# Mutating a nanobody against an Smr domain-containing protein

The target is an Smr domain-containing protein from Mycoplasmatota: MNFDYSFSIDLHGQDTTEATASVLNALFSFEQNRNYEFFDIITGNGSGALKFVVLDLLEKERYNYRFLNQSQSAIRVFKRFKRHFD

The starting nanobody, numbered sequentially along its chain, is: QLQLQESGPGLVKPSETLSLTCTVSGGSISGSISIWGWIRQPPGKGLEWIGHIIVSYSANYNPSLENRVTISVDTSKNQFSLKLSSVTAADTAVYYCARRGYGSGSGGLFDYRGQGTLVTVSS

A model of the two together, with the target as the first chain:
């Protein structure tokens, strides 16, 4: 059995539609497994289109996140808090 | 308003294929990127995720079922389906189709669910 508390997905080379599907699948897996505390999304340093799509989706799904690097090409996503602050 | 309704035989013989269809109304299955899934609840047990599909992308299945399950979409009929092959009594459950849309802000795996249909595997 895997005891990891995190995972990552890499969106390099994906278009924005592929990236949206990848992030939705990752969020589903993240919520299905209570052992994960966070996961990471690698968007790369391209045109910024992938970053924009990812952030828009995370904000609309009300996930907390932070950037792992100054270029903002790696995003850490955390479990959602209870929605009394929403 | 979005509504999901399961349909299919309520009784399936062992070793045969369980086949269910989910008809979606009040919204388009292909109109926005969403997760369309199947879950089940065997008698006296909790909910079990069977699998899901994002339209125009590959399906994802529960590893314990993946060799026996296929989920497919018919966008022209606004439907998606479940086929579970080689059934046994352990596959007796209430089966639900479900959706998760992006941007709902809800917790959990799915934000809409059908009423459910009991499928009994018996000779």
């Amino acid at each position: 059995m895997n005891f990891d508390y995190s995972f990552s997905i890499d969106l390099h080379g994906q278009d924005t539609t592929e990236a949206t599907a990848s992030v939705l699948n990752a969020l589903f897996s993240f919520e299905q497994n209570r052992n994960y505390e966070f996961f990471d999304i690698i968007t790369g340093n391209g045109s910024g289109a992938l970053k924009f799509v990812v952030l828009d989706l995370l904000e609309k799904e009300r996930y907390n996140y932070r950037f792992l690097n100054q270029s903002q090409s790696a995003i850490r996503v955390f479990k959602r808090f209870k929605r009394h602050f929403d | 308003q979005l509504q999901l309704q399961e349909s299919g035989p309520g009784l399936v013989k062992p070793s045969e294929t369980l086949s269910l269809t989910c008809t979606v109304s009040g919204g388009s299955i292909s109109g926005s990127i969403s997760i369309w899934g199947w879950i089940r609840q065997p008698p006296g047990k909790g909910l079990e995720w069977i699998g899901h599909i994002i339209v125009s992308y590959s399906a994802n299945y529960n590893p314990s079922l993946e060799n026996r399950v296929t989920i497919s979409v018919d966008t022209s009929k606004n439907q998606f389906s479940l086929k579970l092959s080689s059934v046994t009594a352990a596959d007796t459950a209430v089966y639900y189709c479900a959706r998760r849309g992006y941007g709902s802000g809800s917790g959990g795996l799915f934000d809409y669910r059908g009423q459910g249909t009991l499928v009994t595997v018996s000779s």

All structures and outcomes here are computed predictions, not measurements.

## Round 1

Is binding diminished when the binder's phenylalanine 110 is changed to leucine?

Yes, predicted binding is diminished, so the starting sequence remains the working design. Phe110, in CDR3, rests against the target's Phe28, and with leucine the complex cannot be placed reliably. Leucine is still hydrophobic, which suggests that the size or flat face of the ring matters.

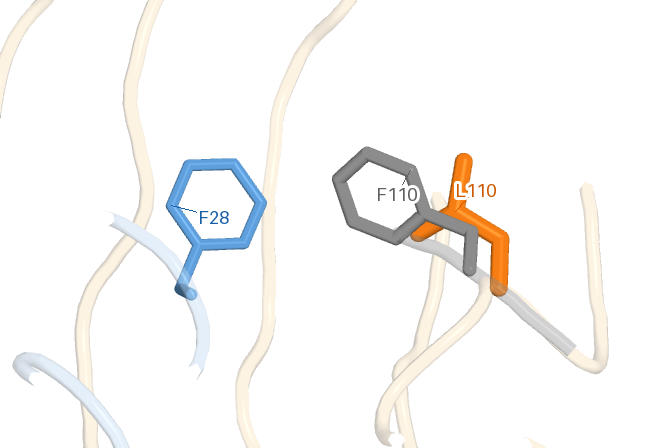
Phenylalanine 110 to leucine beside Phe28, with the old side chain gray, the new one orange and the target blue. Only one of the repeated predictions is pictured each time, with dashes for its possible hydrogen bonds; the text counts only contacts that most of the models share.

## Round 2

What is the call on isoleucine 35 to tryptophan with tyrosine 57 to arginine: keep, cut or indifferent?

Cut; modelled binding worsens. Ile35 in CDR1 meets the target's Leu24 and Phe28, while Tyr57 in CDR2 covers its Thr17, Glu18 and Ala21. The variant has no dependable binding geometry. Tryptophan may be too bulky, or arginine a poor substitute for a packed ring, but the effects cannot be separated.

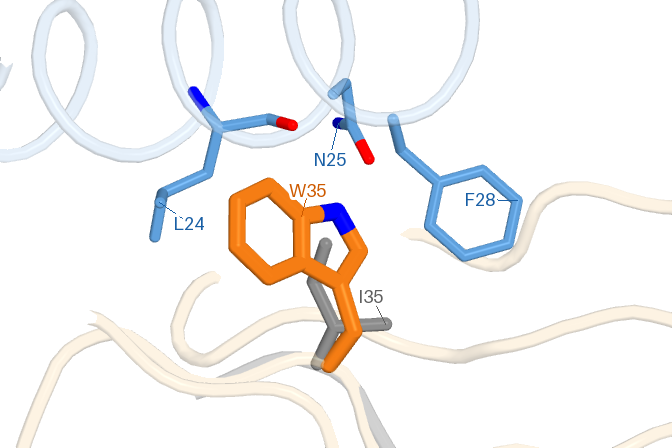
Isoleucine 35 to tryptophan, overlaid on the earlier pose, with target Leu24, Asn25 and Phe28.

## Round 3

Would isoleucine 54 to leucine with serine 104 to threonine tighten or loosen the grip on the target?

Loosen it, the prediction says. Ile54 in CDR2 sits against the target's Ala21, and Ser104 in CDR3 only grazes its Lys60 and Glu61. Both mutations preserve chemistry while altering branching, yet the docking becomes uncertain. Shape may therefore matter at one or both sites.

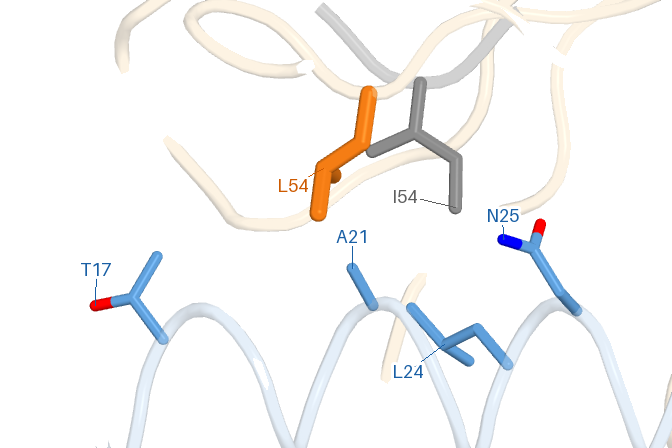
Isoleucine 54 to leucine, with target Thr17, Ala21, Leu24 and Asn25.

## Round 4

Would a variant with asparagine 60 to aspartate, arginine 100 to threonine and glycine 107 to arginine outcompete the working design?

No, it is expected to lose. Asn60 in CDR2 hydrogen-bonds to the target's Asn25. In CDR3, Arg100 forms a salt bridge with the target's Glu61, and Gly107 brushes its Arg80. No convincing complex emerges for the variant. Aspartate lacks asparagine's donor group and threonine cannot form a salt bridge, so either could contribute.

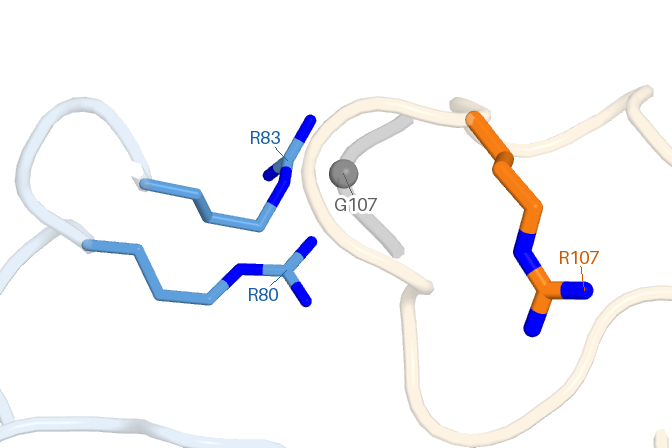
Glycine 107 to arginine, overlaid on the earlier pose, with target Arg80 and Arg83.

## Round 5

Will isoleucine 35 to leucine let the binder engage the target more strongly?

Yes, more strongly by prediction, and this becomes the working design. Leu35 touches the same target residues as isoleucine, Leu24 and Phe28. Elsewhere, the binder's Ile33 gains contact with target Ala21, and its Ser58 gains a hydrogen bond to target Asn25. Moving the side chain's branch outward may help CDR1 and CDR2 settle against this helix.

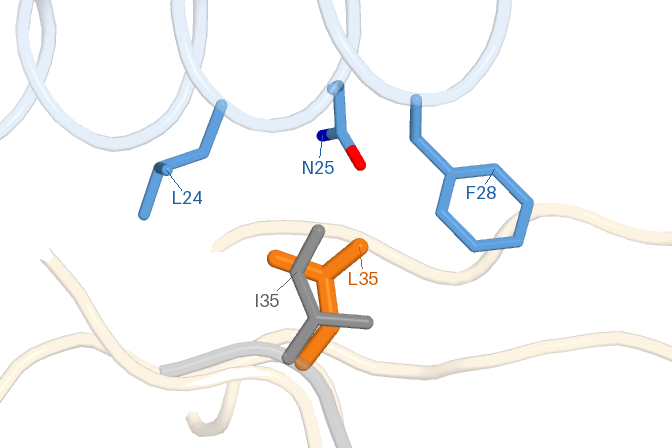
Isoleucine 35 to leucine, with target Leu24, Asn25 and Phe28.

## Round 6

Is binding diminished in the variant with isoleucine 33 to leucine and leucine 35 to tyrosine?

Yes, computed binding is greatly diminished. Ile33 lies across the target's Thr17, Thr20, Ala21 and Leu24, and Leu35 continues along the helix to Phe28. With both CDR1 mutations, the binder finds no reliable placement. As in round 2, a large aromatic at 35 may crowd the helix, though neither round tests it alone.

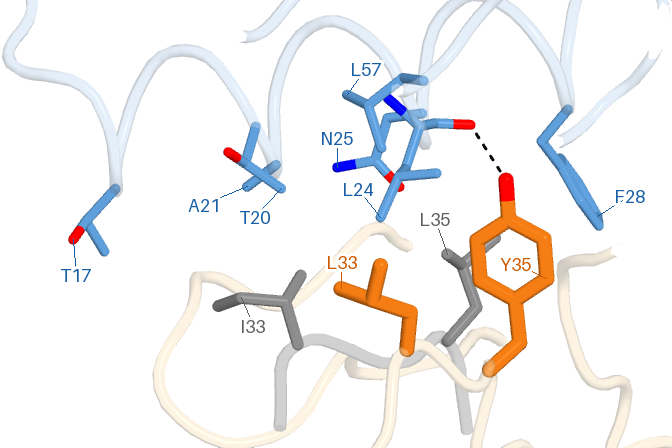
Leucine 35 to tyrosine and isoleucine 33 to leucine, with target residues including Thr20, Ala21, Leu24 and Phe28.

## Round 7

Keep, cut or indifferent: serine 58 to isoleucine, glycine 105 to alanine and leucine 109 to isoleucine?

Cut; predicted binding worsens sharply. Isoleucine's side chain cannot reproduce the hydrogen bond from Ser58 in CDR2 to target Asn25. In CDR3, Gly105 skims the target around Glu61 and Arg62, and Leu109 leans on its Phe28 and Glu31. A lost bond, a stiffer loop or altered packing could each hurt, but the variant's structure is too uncertain to say.

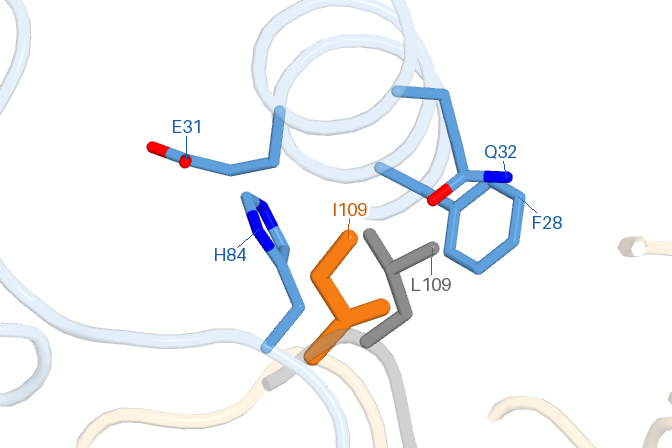
Leucine 109 to isoleucine, with target Phe28, Glu31, Gln32 and His84.

## Round 8

Would isoleucine 54 to threonine tighten or loosen the grip?

Loosen it, by a large predicted margin. Ile54 covers the methyl group of target Ala21, and this mutation alone leaves the complex without a trustworthy arrangement. Threonine branches like isoleucine but is smaller and polar, so the site seems to need hydrophobic bulk. Round 3 hints that shape may count too.

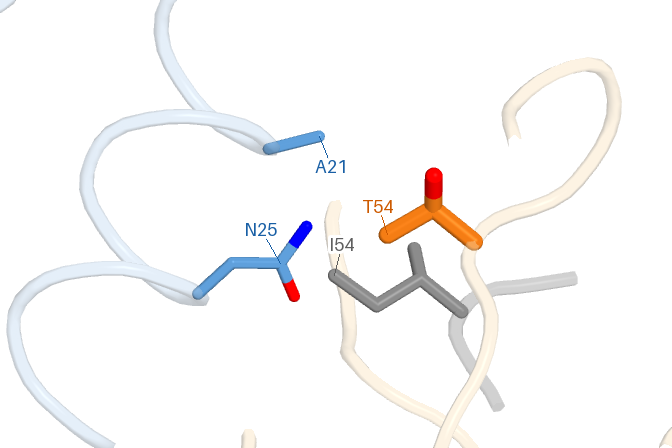
Isoleucine 54 to threonine, with target Ala21 and Asn25.

## Round 9

Would the glycine 101 to arginine variant outcompete the working design?

No, the model suggests it would lose. Gly101 in CDR3 only just reaches the target's Glu61, and arginine finds no stable partner despite its opposite charge. The binder's Ile33 also loses target Thr17 and Ala21, and its Tyr102 loses a hydrogen bond to target Asp56. Glycine may allow a loop shape that positions these neighbours.

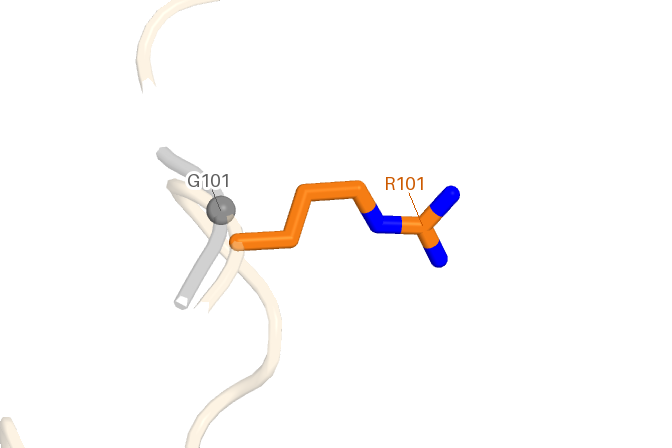
Glycine 101 to arginine, with no target residue near enough to be drawn.

## Round 10

Will arginine 100 to tryptophan let the binder engage the target more strongly?

No, about as strongly in the model, so the working design keeps arginine. Arg100 pairs with the target's Glu61 but sits near its positive Arg80. Tryptophan instead lies against target Leu24, Leu27 and Phe28, while the binder's framework Trp49 loses contact with target Gln32. New hydrophobic packing, perhaps with less repulsion, appears to offset the lost salt bridge.

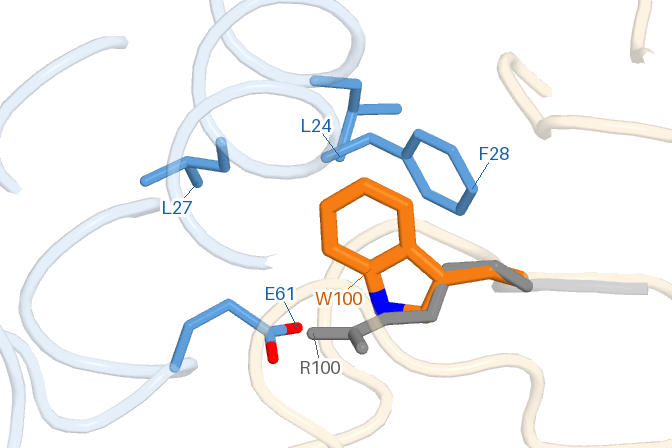
Arginine 100 to tryptophan, with target Leu24, Leu27, Phe28 and Glu61.

## Round 11

Is binding diminished in the arginine 100 to alanine variant?

Yes, it is predicted to be diminished. Alanine gives up the salt bridge and makes no lasting contact of its own. Other links go too: binder Trp49 to target Gln32, binder Tyr102 to target Asp56, and the binder's Ser104 backbone to target Glu61. Together with round 10, this suggests that position 100 needs a substantial interaction, whether ionic or hydrophobic.

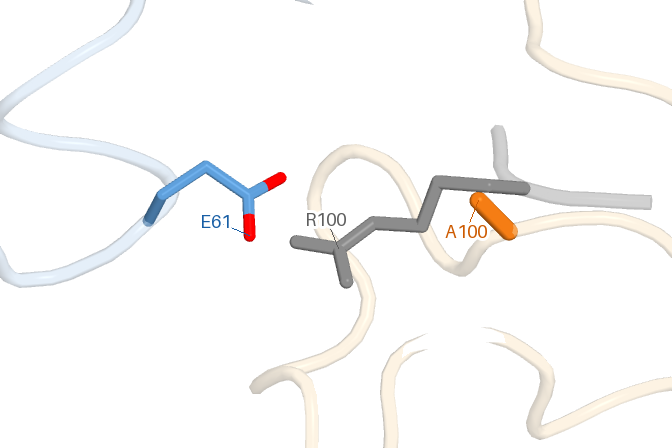
Arginine 100 to alanine, with target Glu61.

## Round 12

What is the call on tyrosine 57 to glycine: keep, cut or indifferent?

Cut; computed binding is far worse. Glycine removes the ring that spans the target's Thr17, Glu18 and Ala21, and the binder's position becomes unresolved. The lost packing is a likely cause, although extra flexibility in CDR2 may add to it.

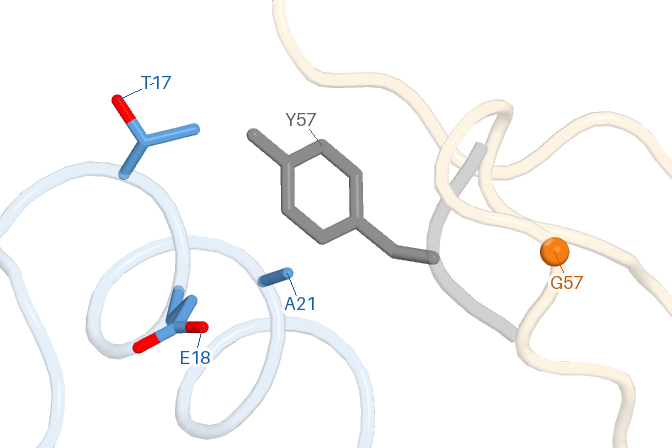
Tyrosine 57 to glycine, with target Thr17, Glu18 and Ala21.

## Round 13

Would isoleucine 33 to valine, tyrosine 102 to alanine and serine 104 to arginine together tighten or loosen the grip?

Neither, as modelled, and none is carried forward. Val33 keeps the target's Thr20 and Ala21 but loses Thr17 and Leu24. Ala102 touches target Leu24, replacing tyrosine's contacts with Thr20, Leu57 and Asp56. Arg104 retains the backbone hydrogen bond to target Glu61, which needs no particular side chain. These positions seem tolerant, though gains and losses could be cancelling.

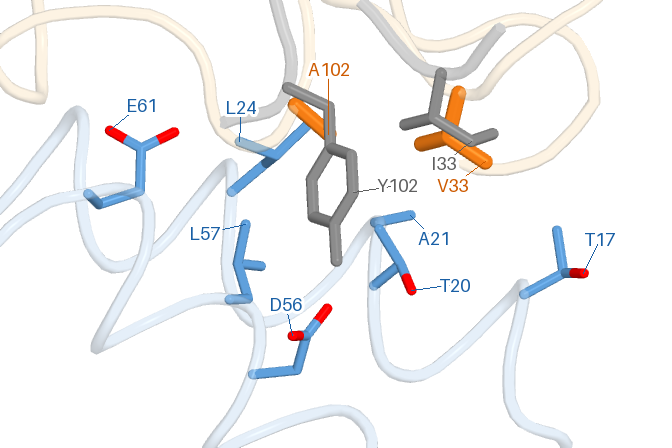
Isoleucine 33 to valine and tyrosine 102 to alanine, with target residues including Thr20, Ala21, Leu24, Asp56 and Leu57.

## Round 14

Would a variant with tyrosine 102 to valine, glycine 107 to arginine and glycine 108 to serine outcompete the working design?

Yes, it is expected to, and all three CDR3 mutations are carried forward. Val102 gives up target Thr20 and the hydrogen bond to Asp56, and nestles against the hydrophobic Leu24 and Leu57.

Both glycines only brush target Arg80. Arg107 now lies against the target's Phe81 and bonds backbone to backbone with its His84, despite nearing its positive Arg62. Ser108 lightly touches target His84, Phe85 and Asp86. Engaging this terminal loop may explain the gain, but no single mutation can take the credit.

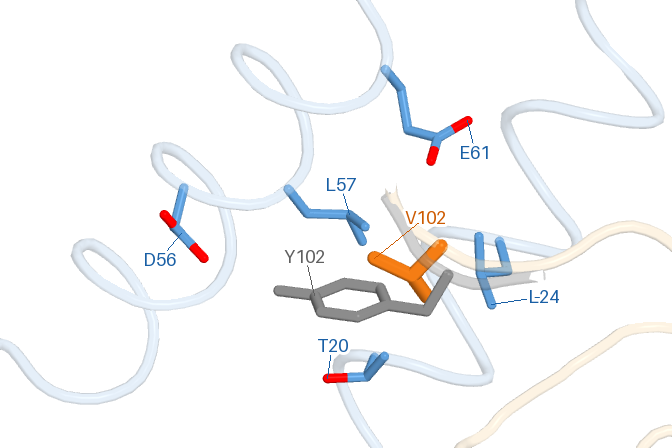
Tyrosine 102 to valine, with target Thr20, Leu24, Asp56, Leu57 and Glu61.

## Round 15

Will serine 56 to glycine with glycine 105 to glutamine let the binder engage the target more strongly?

Yes, predicted engagement is stronger, and both join the working design. Gln105 keeps glycine's backbone hydrogen bond to target Arg62 and also bonds to it through its side chain, whose neutral amide suits a positive partner. The binder's Val102 gains target Lys60 and its Ser104 backbone bonds to Arg62, while its Ser58 loses target Asn25.

Position 56 in CDR2 has no consistent contact before or after. The contacts thus point to glutamine, but an indirect effect of Gly56 remains possible.

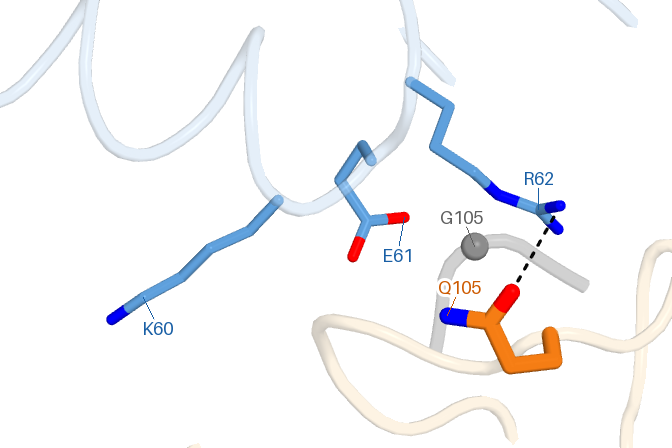
Glycine 105 to glutamine, with target Lys60, Glu61 and Arg62.

## Round 16

Is binding diminished by glutamine 105 to arginine, arginine 107 to glycine and serine 108 to glutamate together?

Yes, modelled binding is diminished, and the working design stands. Arg105 still touches target Arg62, but brings a like charge in place of hydrogen bonds. Gly107 lets go of target Phe81 and His84, and Glu108 loses serine's faint contact with that loop. The binder's Trp49 also loses target Phe85, and its Leu109 loses a backbone bond to His84. Repulsion and a looser hold on the loop may both contribute.

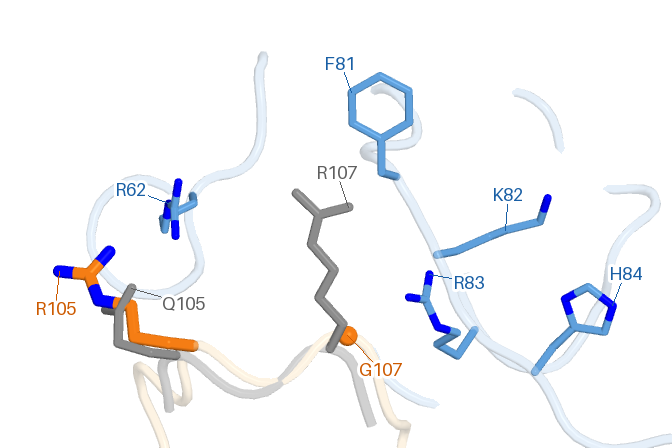
Glutamine 105 to arginine and arginine 107 to glycine, with target Arg62, Phe81, Lys82, Arg83 and His84.

## What this target wants

The best design comes from round 15 and is predicted to bind far better than the start: QLQLQESGPGLVKPSETLSLTCTVSGGSISGSISLWGWIRQPPGKGLEWIGHIIVGYSANYNPSLENRVTISVDTSKNQFSLKLSSVTAADTAVYYCARRGVGSQSRSLFDYRGQGTLVTVSS

It carries Leu35, Gly56, Val102, Gln105, Arg107 and Ser108, and its interface is modelled with confidence.

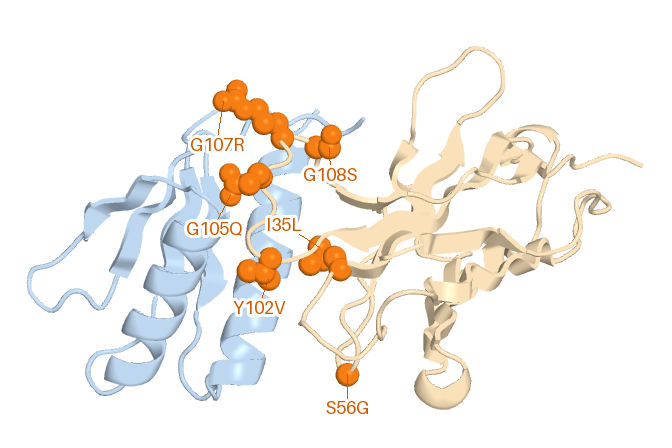
The final complex, with the target pale blue, the binder pale orange and side chains that differ from the start as orange spheres.

The predictions favor close hydrophobic cover for the target helix running through Ala21, Leu24 and Phe28. In the binder, that means leucine at 35, isoleucine at 54 and aromatic rings at 57 and 110, supported by Ile33, Trp49 and Leu109. The binder's His52 and Asn60 supply polar partners for target Asn25.

In CDR3, they favor arginine or tryptophan at 100, glycine at 101 and backbone bonds to the target's Glu61 and Arg62. Val102, Gln105, Arg107 and Ser108 are favored as parts of combinations. The resulting design also holds the target's terminal loop, whose Phe85 rests among the binder's Ile39, Leu47, Trp49, Leu109 and Phe110.

The predictions argue against a small polar residue at 54, removing the rings at 57 or 110, alanine at 100 and arginine at 101. Less certainly, because other mutations accompany them, they disfavor bulky aromatics at 35 and a positive charge at 105.